# Substitutions in a minibinder against tRNA (guanine-N(7)-)-methyltransferase

The target is tRNA (guanine-N(7)-)-methyltransferase from Euphyllophyta, possibly a single domain of it.

Target sequence: MDNETKATTFSKSTGLPRKRFYRARAHSNPLSDSHFPIPISPAHVDYSLHFPKFVEADNKFIKKVEFADIGCGFGGLLISLATLFPDTLMIGMELRDKVTEYVKERILALRRTSSEGQYENISVVRTNSMKYIPNYFEKGQLSKMFFLFPDPHFKEKNHRRRVISTHLLDEYAYVLRAGGIIYTITDVEELGEWMKSCLEKHPMFESLTQEELVSDPVVELLCSATEEGQKVARNGGQTFRAVFRRIAYVS

Starting binder sequence: SREERDVEAILRLIRKYPDEEWAIRLVLEVFPDPEERAEVLRRIIEEEPAYAPAAREALEELERASR

The two are predicted to dock like this:
């Protein structure tokens, strides 16, 4: 990006990237999707690239990623979570190239313009989360997973493309630790019913109680921290959430 | 039934993610009742040869604890 293009792409007052320059979906050709790097295993995830302030001098990690934002969009949730959980490493997963580029630039700008050390705990990768979650996260590594406003795939023939499904929940139960939480929210009632039903039927997940939901500071962010949730709120619409714990009973 | 659905989910998980210790832990996590645990472990012994030694050990421990 040259200096003149960068000057129009970033806000002069905040130093943050302007969303309108990053909105185009990056479906250029099939080979473009095959060119993004995919780690062979979680051990090959480059933590020094993503979290340089959390790597020891001998290139060893102090911490591993604990939160995954699946289909993170423009990164609004990651940014809100970063200040709420400053010692927790988080990664967003997004398939769309331009959207992922925006989030990368947004995080870098926030690191430059904020108090030292802030926003060093969040990052983003371009990847297909329906295929490559086991390439990024070990058994029991995650404590929270987020599925905010996922694509509804309304036609029955396309339901297999939904990010919450019986088989994908098996994978999430593998990478989530005992007691870890899945957060979902949508403005599409039928999708909300689908996600809730899948989670209710899965033996490794149980719903949070109303008291747990009220006391969880993350739950309010599901709607308030994202562009999609803010749009629903401006339009007076309703959201449907399903928040479930990976079970932890051991006798 | 719900119990059969839960057993089928466990079998699916342990086939997809081979790990003997994790498989035994899943049975304990999903089935809090010792009698149900024993029944699922017996089914694993019969249907999953790779897990049978670990499942037998867990079953013997369960049966010792109940006496």
């Amino acid at each position: 990006m040259d200096n003149e293009t960068k000057a129009t792409t970033f806000s002069k007052s905040t130093g943050l990237p302007r969303k309108r320059f990053y909105r185009a979906r990056a479906h250029s050709n099939p080979l473009s999707d095959s060119h993004f790097p995919i780690p062979i295993s979680p051990a090959h995830v480059d933590y020094s690239l993503h979290f340089p302030k959390f790597v020891e001098a001998d290139n060893k990690f102090i911490k591993k990623v604990e939160f995954a934002d699946i289909g993170c969009g423009f990164g609004g949730l990651l940014i809100s979570l970063a200040t709420l959980f400053p010692d927790t490493l988080m990664i967003g997963m997004e398939l769309r190239d331009k959207v992922t580029e925006y989030v990368k630039e947004r995080i870098l700008a926030l690191r430059r313009t904020s108090s030292e050390g802030q926003y060093e705990n969040i990052s983003v990768v371009r990847t297909n989360s329906m295929k490559y979650i086991p390439n990024y996260f070990e058994k029991g590594q995650l404590s929270k997973m987020f599925f905010l406003f996922p694509d509804p795939h309304f036609k029955e023939k396309n339901h297999r493309r939904r990010v919450i499904s019986t088989h994908l929940l098996d994978e999430y139960a593998y990478v989530l630790r005992a007691g870890g939480i899945i957060y979902t929210i949508t403005d599409v009632e039928e999708l909300g019913e689908w996600m809730k039903s899948c989670l209710e039927k899965h033996p490794m997940f149980e719903s949070l109680t109303q008291e747990e939901l009220v006391s969880d500071p993350v739950v309010e962010l599901l709607c308030s921290a994202t562009e999609e949730g803010q749009k629903v709120a401006r339009n007076g619409g309703q959201t449907f959430r399903a928040v479930f714990r990976r079970i932890a009973y051991v006798s | 039934s719900r119990e059969e659905r839960d057993v089928e989910a466990i079998l699916r998980l342990i086939r997809k993610y081979p790990d003997e210790e994790w498989a035994i832990r899943l049975v304990l996590e999903v089935f809090p009742d010792p009698e149900e645990r024993a029944e699922v472990l017996r089914r694993i012994i019969e249907e999953e040869p790779a897990y049978a030694p670990a499942a037998r050990e867990a079953l013997e421990e369960l049966e010792r604890a109940s006496r």

All structures and outcomes here are computed, and none is measured.

(1) The predicted outcome of Trp22Tyr, in the binder's second helix, is a loss of binding relative to the starting design, which serves as the reference until a mutant outranks it. Neither sequence can be placed on the target with confidence, so contacts cannot explain why the smaller aromatic ring fares worse. Trp22 is retained.

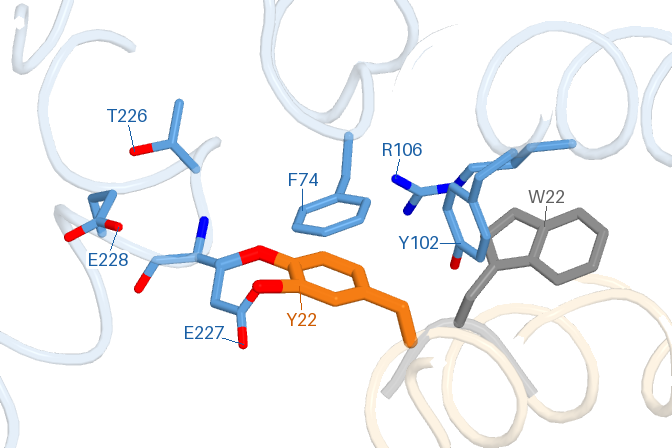
Trp22Tyr, with the old binder overlaid on the new pose, showing the old side chain in gray, the new in orange and target residues, including Phe74, Tyr102 and Arg106, in blue. Here and below, any dashes link polar atoms that lie close in one sampled model; the text follows the consensus of the predictions, so the two can differ.

(2) Asp6Ala, in the first helix, appears to improve predicted binding greatly. The binder now adopts a well-defined position, with Ala6 resting against target Pro203. A methyl group suits the nonpolar proline ring, whereas aspartate would presumably have to shed water there with no compensating charge. This mutant becomes the reference.

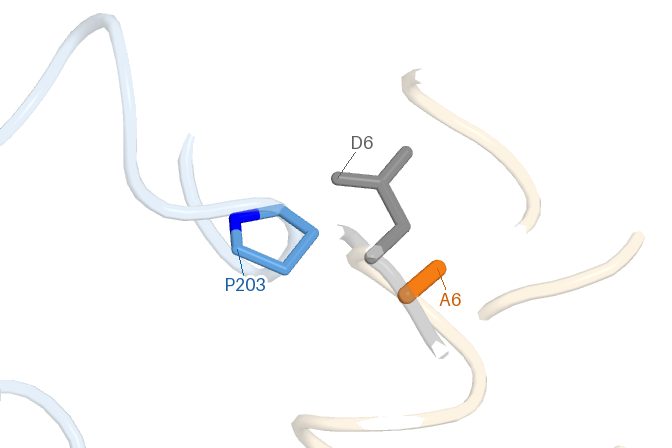
Asp6Ala beside target Pro203.

(3) With Arg12His in the first helix and Asp19Ser in the following loop, the binder is predicted to rank far below the reference. In the reference, Arg12 forms a salt bridge with target Asp170, and Asp19 with target Lys139; the mutant has no reliable placement. Serine and a mostly neutral histidine are probably poor replacements for charged partners, although their effects cannot be separated. Neither is kept.

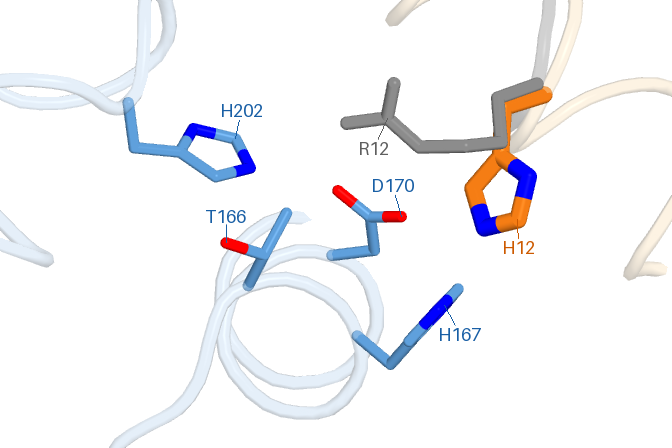
Arg12His on the earlier pose, near target Thr166, His167, Asp170 and His202.

(4) In terms of modelled binding, Glu29Ser is a large step backward. From the second helix, Glu29 touches target Ala178, pairs with target Arg246 and shares a main-chain hydrogen bond with target Tyr249. With serine, the binding mode becomes uncertain. Since serine could still offer the main-chain bond, the loss of the long acidic side chain is the likelier cause.

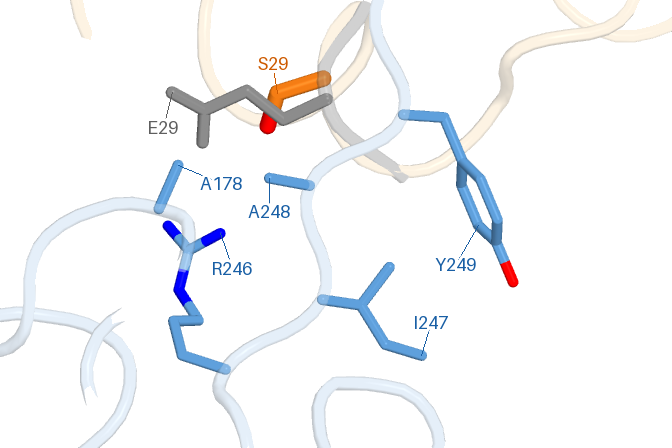
Glu29Ser on the earlier pose, near target Ala178, Arg246 and Tyr249.

(5) Once Asp19Gln and Trp22Val are made, the binder is expected to grip the target far more loosely than the reference does. Glutamine removes the charge that pairs with target Lys139, and valine removes the broad ring lying against target Lys139 and Tyr174. Either loss could explain why no convincing complex forms.

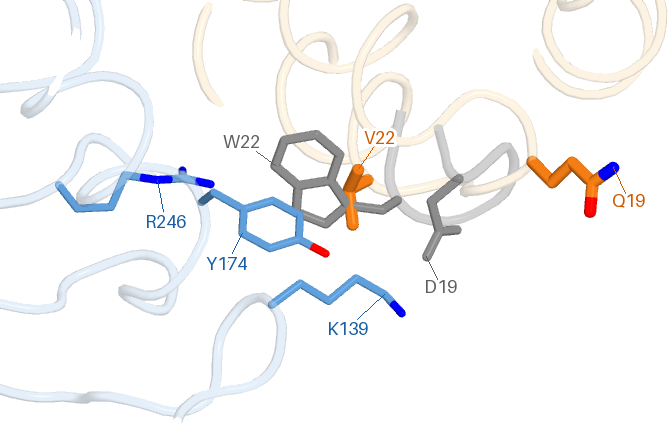
Trp22Val and Asp19Gln on the earlier pose, near target Lys139, Tyr174 and Arg246.

(6) Once Arg5Tyr and Glu29Asp are made, the predicted interaction is severely undermined and its geometry becomes unclear. Arg5, in the first helix, only grazes target Lys201 and Pro203 in the reference. Aspartate keeps the charge of Glu29 but is one methylene shorter, and may reach target Arg246 poorly. The tyrosine could also contribute, so a need for length remains an inference.

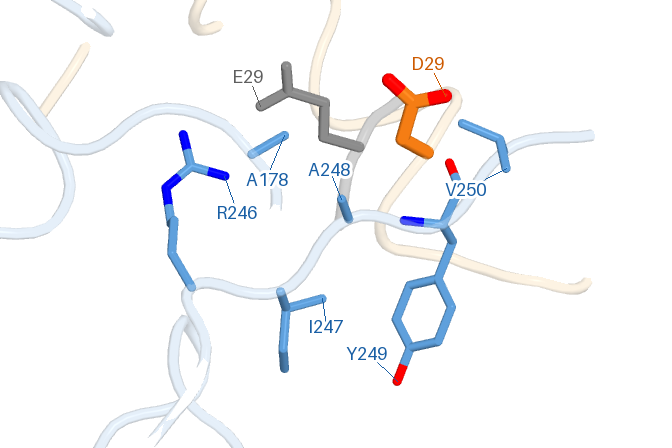
Glu29Asp on the earlier pose, near target Ala178, Arg246, Tyr249 and Val250.

(7) The computed outcome of Arg2Glu with Glu29Gln is a large loss of binding, with no dependable pose. The first substitution reverses a charge that lightly brushes target Glu200, Pro203 and nearby residues, possibly introducing repulsion. The second preserves the length of Glu29, but its neutral amide cannot form a salt bridge with target Arg246. Either may be responsible.

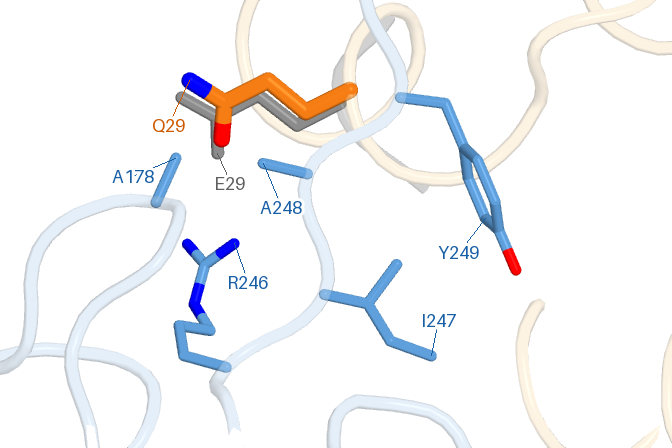
Glu29Gln on the earlier pose, near target Ala178, Arg246 and Tyr249.

(8) Ile10Leu with Glu29Asp appears to impair modelled binding severely, leaving the binder's position unresolved. Ile10, in the first helix, has no persistent contact with the target, although replacing it could disturb the binder's own packing. Both mutants carrying Asp29 fare badly, which suggests that the shorter acid is at fault without isolating it.

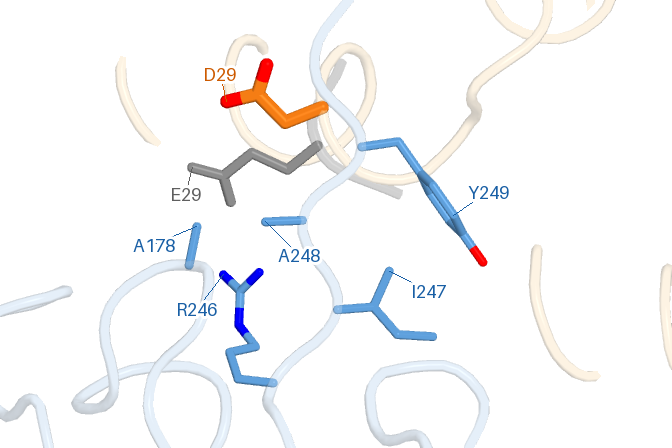
Glu29Asp on the earlier pose, with target Ala178 and Arg246 through Tyr249.

(9) With Leu13Val and Glu29Ile, the binder is expected to rank far below the reference, and it cannot be placed reliably. Valine shortens a first-helix side chain that lies against target Asp170 and Met204, while isoleucine offers target Arg246 no countercharge. Both changes plausibly cost contact. The reference still carries Asp6Ala alone.

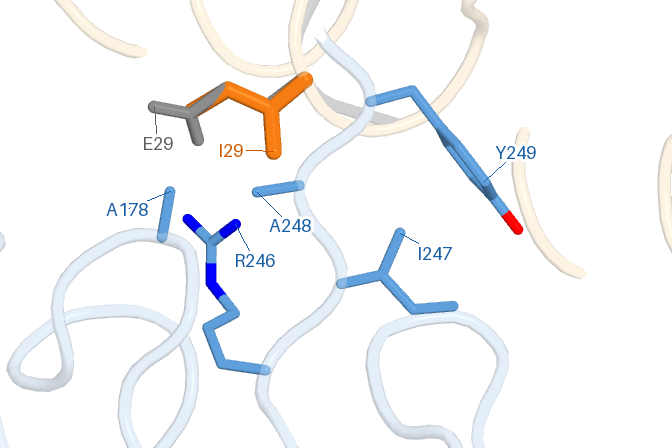
Glu29Ile on the earlier pose, near target Ala178, Arg246 and Tyr249.

(10) In terms of predicted binding, Leu28Val with Val30Trp, both in the second helix, is a large improvement, and this mutant becomes the reference. Leu28 only skims target Tyr249, and Val28 makes no lasting contact. Val30 touches target Met204, whereas Trp30 covers both Met204 and Ala173 and forms a main-chain hydrogen bond with target Val250. The pose also shifts: binder Arg2 settles against target Pro203 and Val250, and binder Glu3 against Val250, while binder Ala9, Leu13 and Tyr17 lose their packing with target Pro203, Met204 and Tyr174, respectively. Fuller coverage of a nonpolar patch by the indole is a plausible explanation, though Val28 may share the credit.

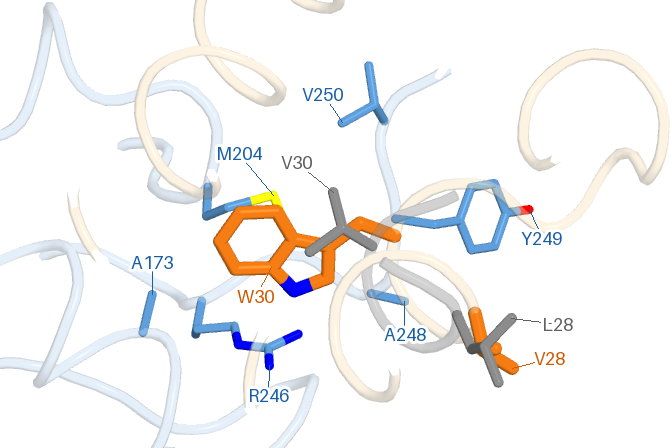
Val30Trp and Leu28Val, with the old binder overlaid on the new pose, near target Ala173, Met204, Tyr249 and Val250.

(11) Once Trp30Ile is made, the binder is predicted to hold the target far more loosely than the new reference does, and its placement becomes doubtful. This single substitution isolates the importance of Trp30, whose flat ring probably spans target Ala173 and Met204 as isoleucine cannot. Size is not the whole explanation, however, since the smaller Val30 supports a defined pose in the earlier reference, alongside Leu28.

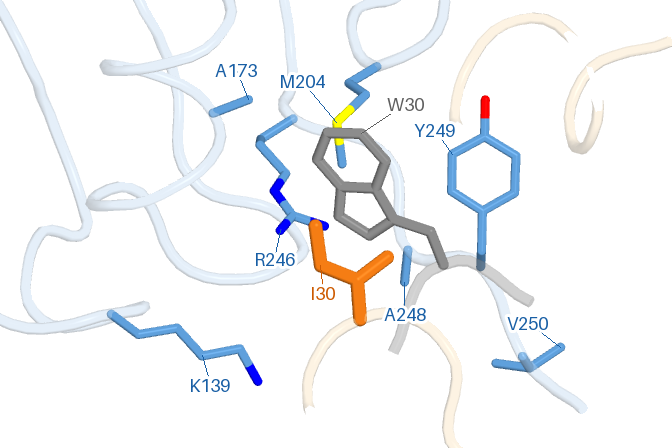
Trp30Ile among target residues including Ala173, Met204 and Val250.

(12) Once Glu20Arg is made, the modelled interaction is preserved much as in the reference. Glu20, in the loop between the first two helices, has no regular partner on the target, while Arg20 gains a hydrogen bond to target Asn135. Such a bond may do little more than replace bonds to water. The substitution is not carried forward.

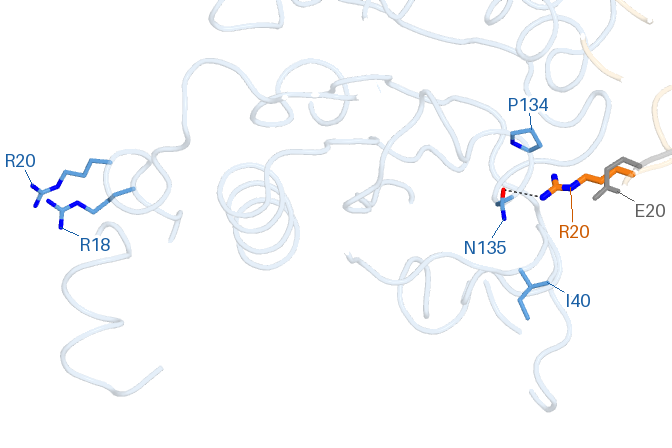
Glu20Arg with target Arg18, Arg20, Ile40, Pro134 and Asn135.

(13) The expected outcome of Leu26Arg is a large loss of binding. Leu26, in the second helix, sits against target Lys139 and Tyr174, and the mutant yields no trustworthy pose. Leucine suits the tyrosine ring and the hydrocarbon stem of the lysine; arginine probably disrupts that fit while bringing like charges together.

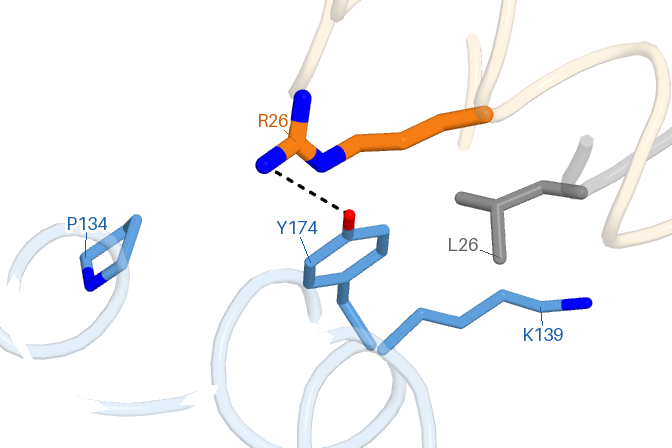
Leu26Arg with target Pro134, Lys139 and Tyr174.

(14) Asp19Leu with Leu26Gln appears to weaken computed binding sharply, and no clear binding mode remains. In the present reference, Asp19 no longer engages the target consistently. Suspicion therefore falls on the polar amide replacing Leu26 against target Lys139 and Tyr174, although Leu19 might also alter the binder's loop.

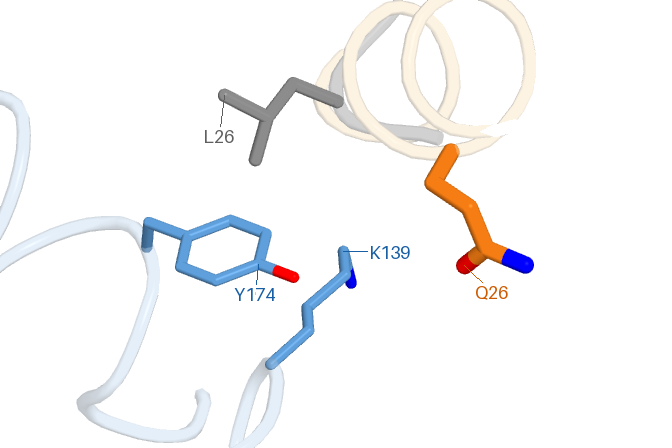
Leu26Gln on the earlier pose, near target Lys139 and Tyr174.

(15) With Leu26Ser, the binder is predicted to rank below the reference, though less drastically than with arginine. Ser26 still touches target Lys139 and Tyr174, but binder Arg25 and Glu29 lose their packing against Lys139, and Glu29 loses its salt bridge to target Arg246. Leucine thus seems to support neighbouring contacts, and a small polar residue may be easier to accommodate than a long one.

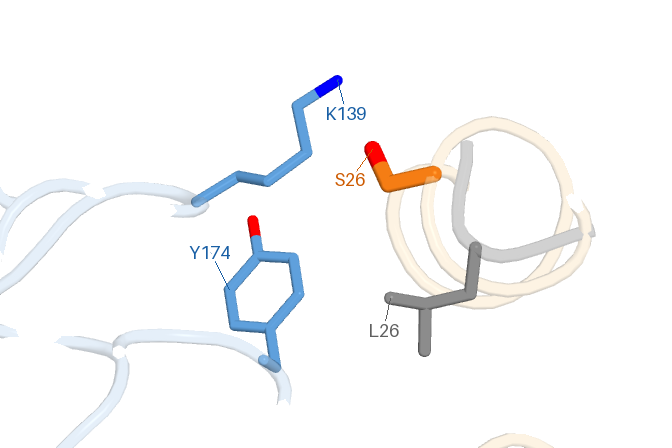
Leu26Ser beside target Lys139 and Tyr174.

(16) In terms of expected binding, Glu29Leu is a major step backward. In this reference, Glu29 lies along target Lys139 and forms salt bridges with both Lys139 and Arg246. Leucine offers similar bulk without charge, and the complex loses its defined arrangement. As with serine at this position, the missing carboxylate is the probable cause.

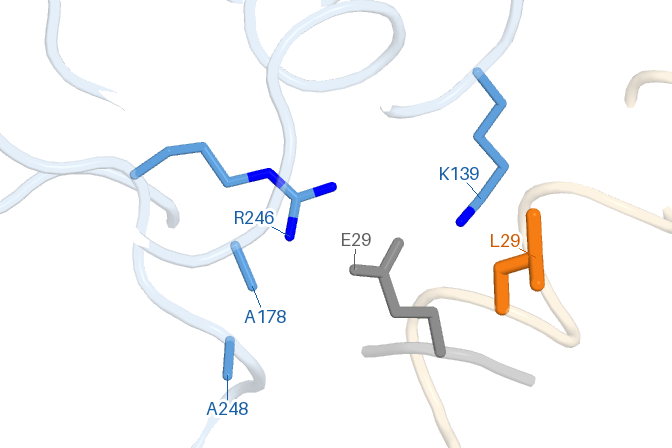
Glu29Leu on the earlier pose, near target Lys139, Ala178, Arg246 and Ala248.

(17) Once Ala9Asn and Trp30Leu are made, the binder's predicted grip is far looser than that of the reference, and its position is uncertain. Ala9, in the first helix, makes only glancing contact with target Asp170 and His202, where asparagine might crowd the interface. Leucine, like isoleucine, probably cannot replace the indole against target Ala173 and Met204, but the two effects are not separated here.

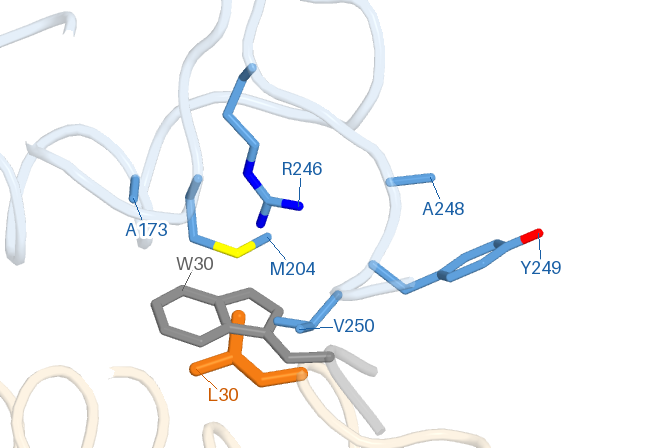
Trp30Leu on the earlier pose, near target Ala173, Met204 and Val250.

(18) Once Glu20Asp is made, the computed interaction is essentially unchanged. Neither acid maintains contact with the target, which agrees with the tolerance of this loop position for arginine. The reference is retained.

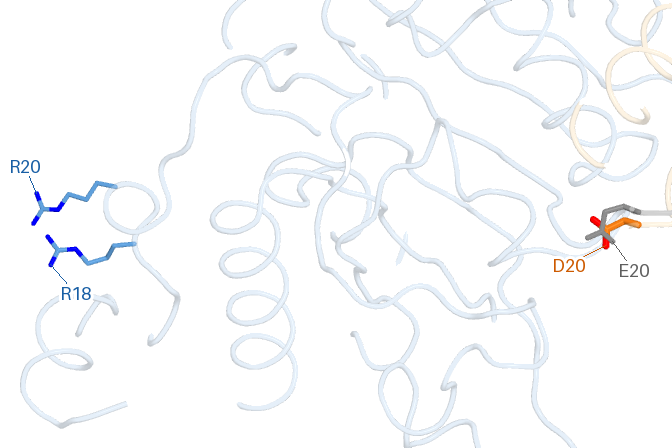
Glu20Asp with target Arg18 and Arg20.

The best design in the series is mutant 10, which carries Asp6Ala, Leu28Val and Val30Trp. It ranks far above the starting design in predicted binding, and its interface is modelled with confidence.

Final binder sequence: SREERAVEAILRLIRKYPDEEWAIRLVVEWFPDPEERAEVLRRIIEEEPAYAPAAREALEELERASR

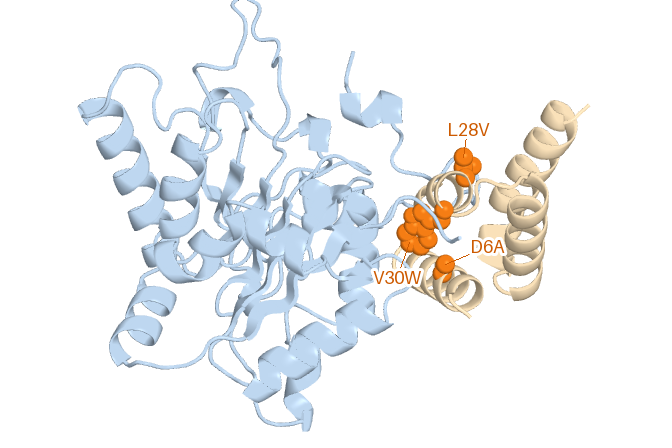
The whole final complex, with the target in pale blue, the binder in pale orange and the side chains that differ from the start as orange spheres.

The predictions favor a binder that presents two helices to this target, combining nonpolar packing with complementary charges. On the first helix, they favor a small nonpolar alanine over aspartate at position 6, against target Pro203. Binder Arg2 and Arg5 hydrogen-bond to the nearby target backbone, while binder Arg12 and Lys16 pair with target Asp170 and Glu171, an acidic patch also contacted by binder Leu13 and Tyr17. These supporting roles rest mainly on the modelled structure, since none of these residues is varied alone.

On the second helix, the predictions favor leucine at position 26 against target Lys139 and Tyr174, glutamate at 29 to reach target Lys139 and Arg246, and the large ring of tryptophan at 30 over target Ala173 and Met204. Single substitutions support each of these choices. Tryptophan at 22, against target Pro134 and Tyr174, is favored on less direct evidence, and the contribution of binder Val28 is unresolved. The changes to avoid are a polar or positive residue at 26, a neutral residue or probably a shorter acid at 29, and a smaller aliphatic residue at 30. Binder position 20 accepts either charge with little predicted effect.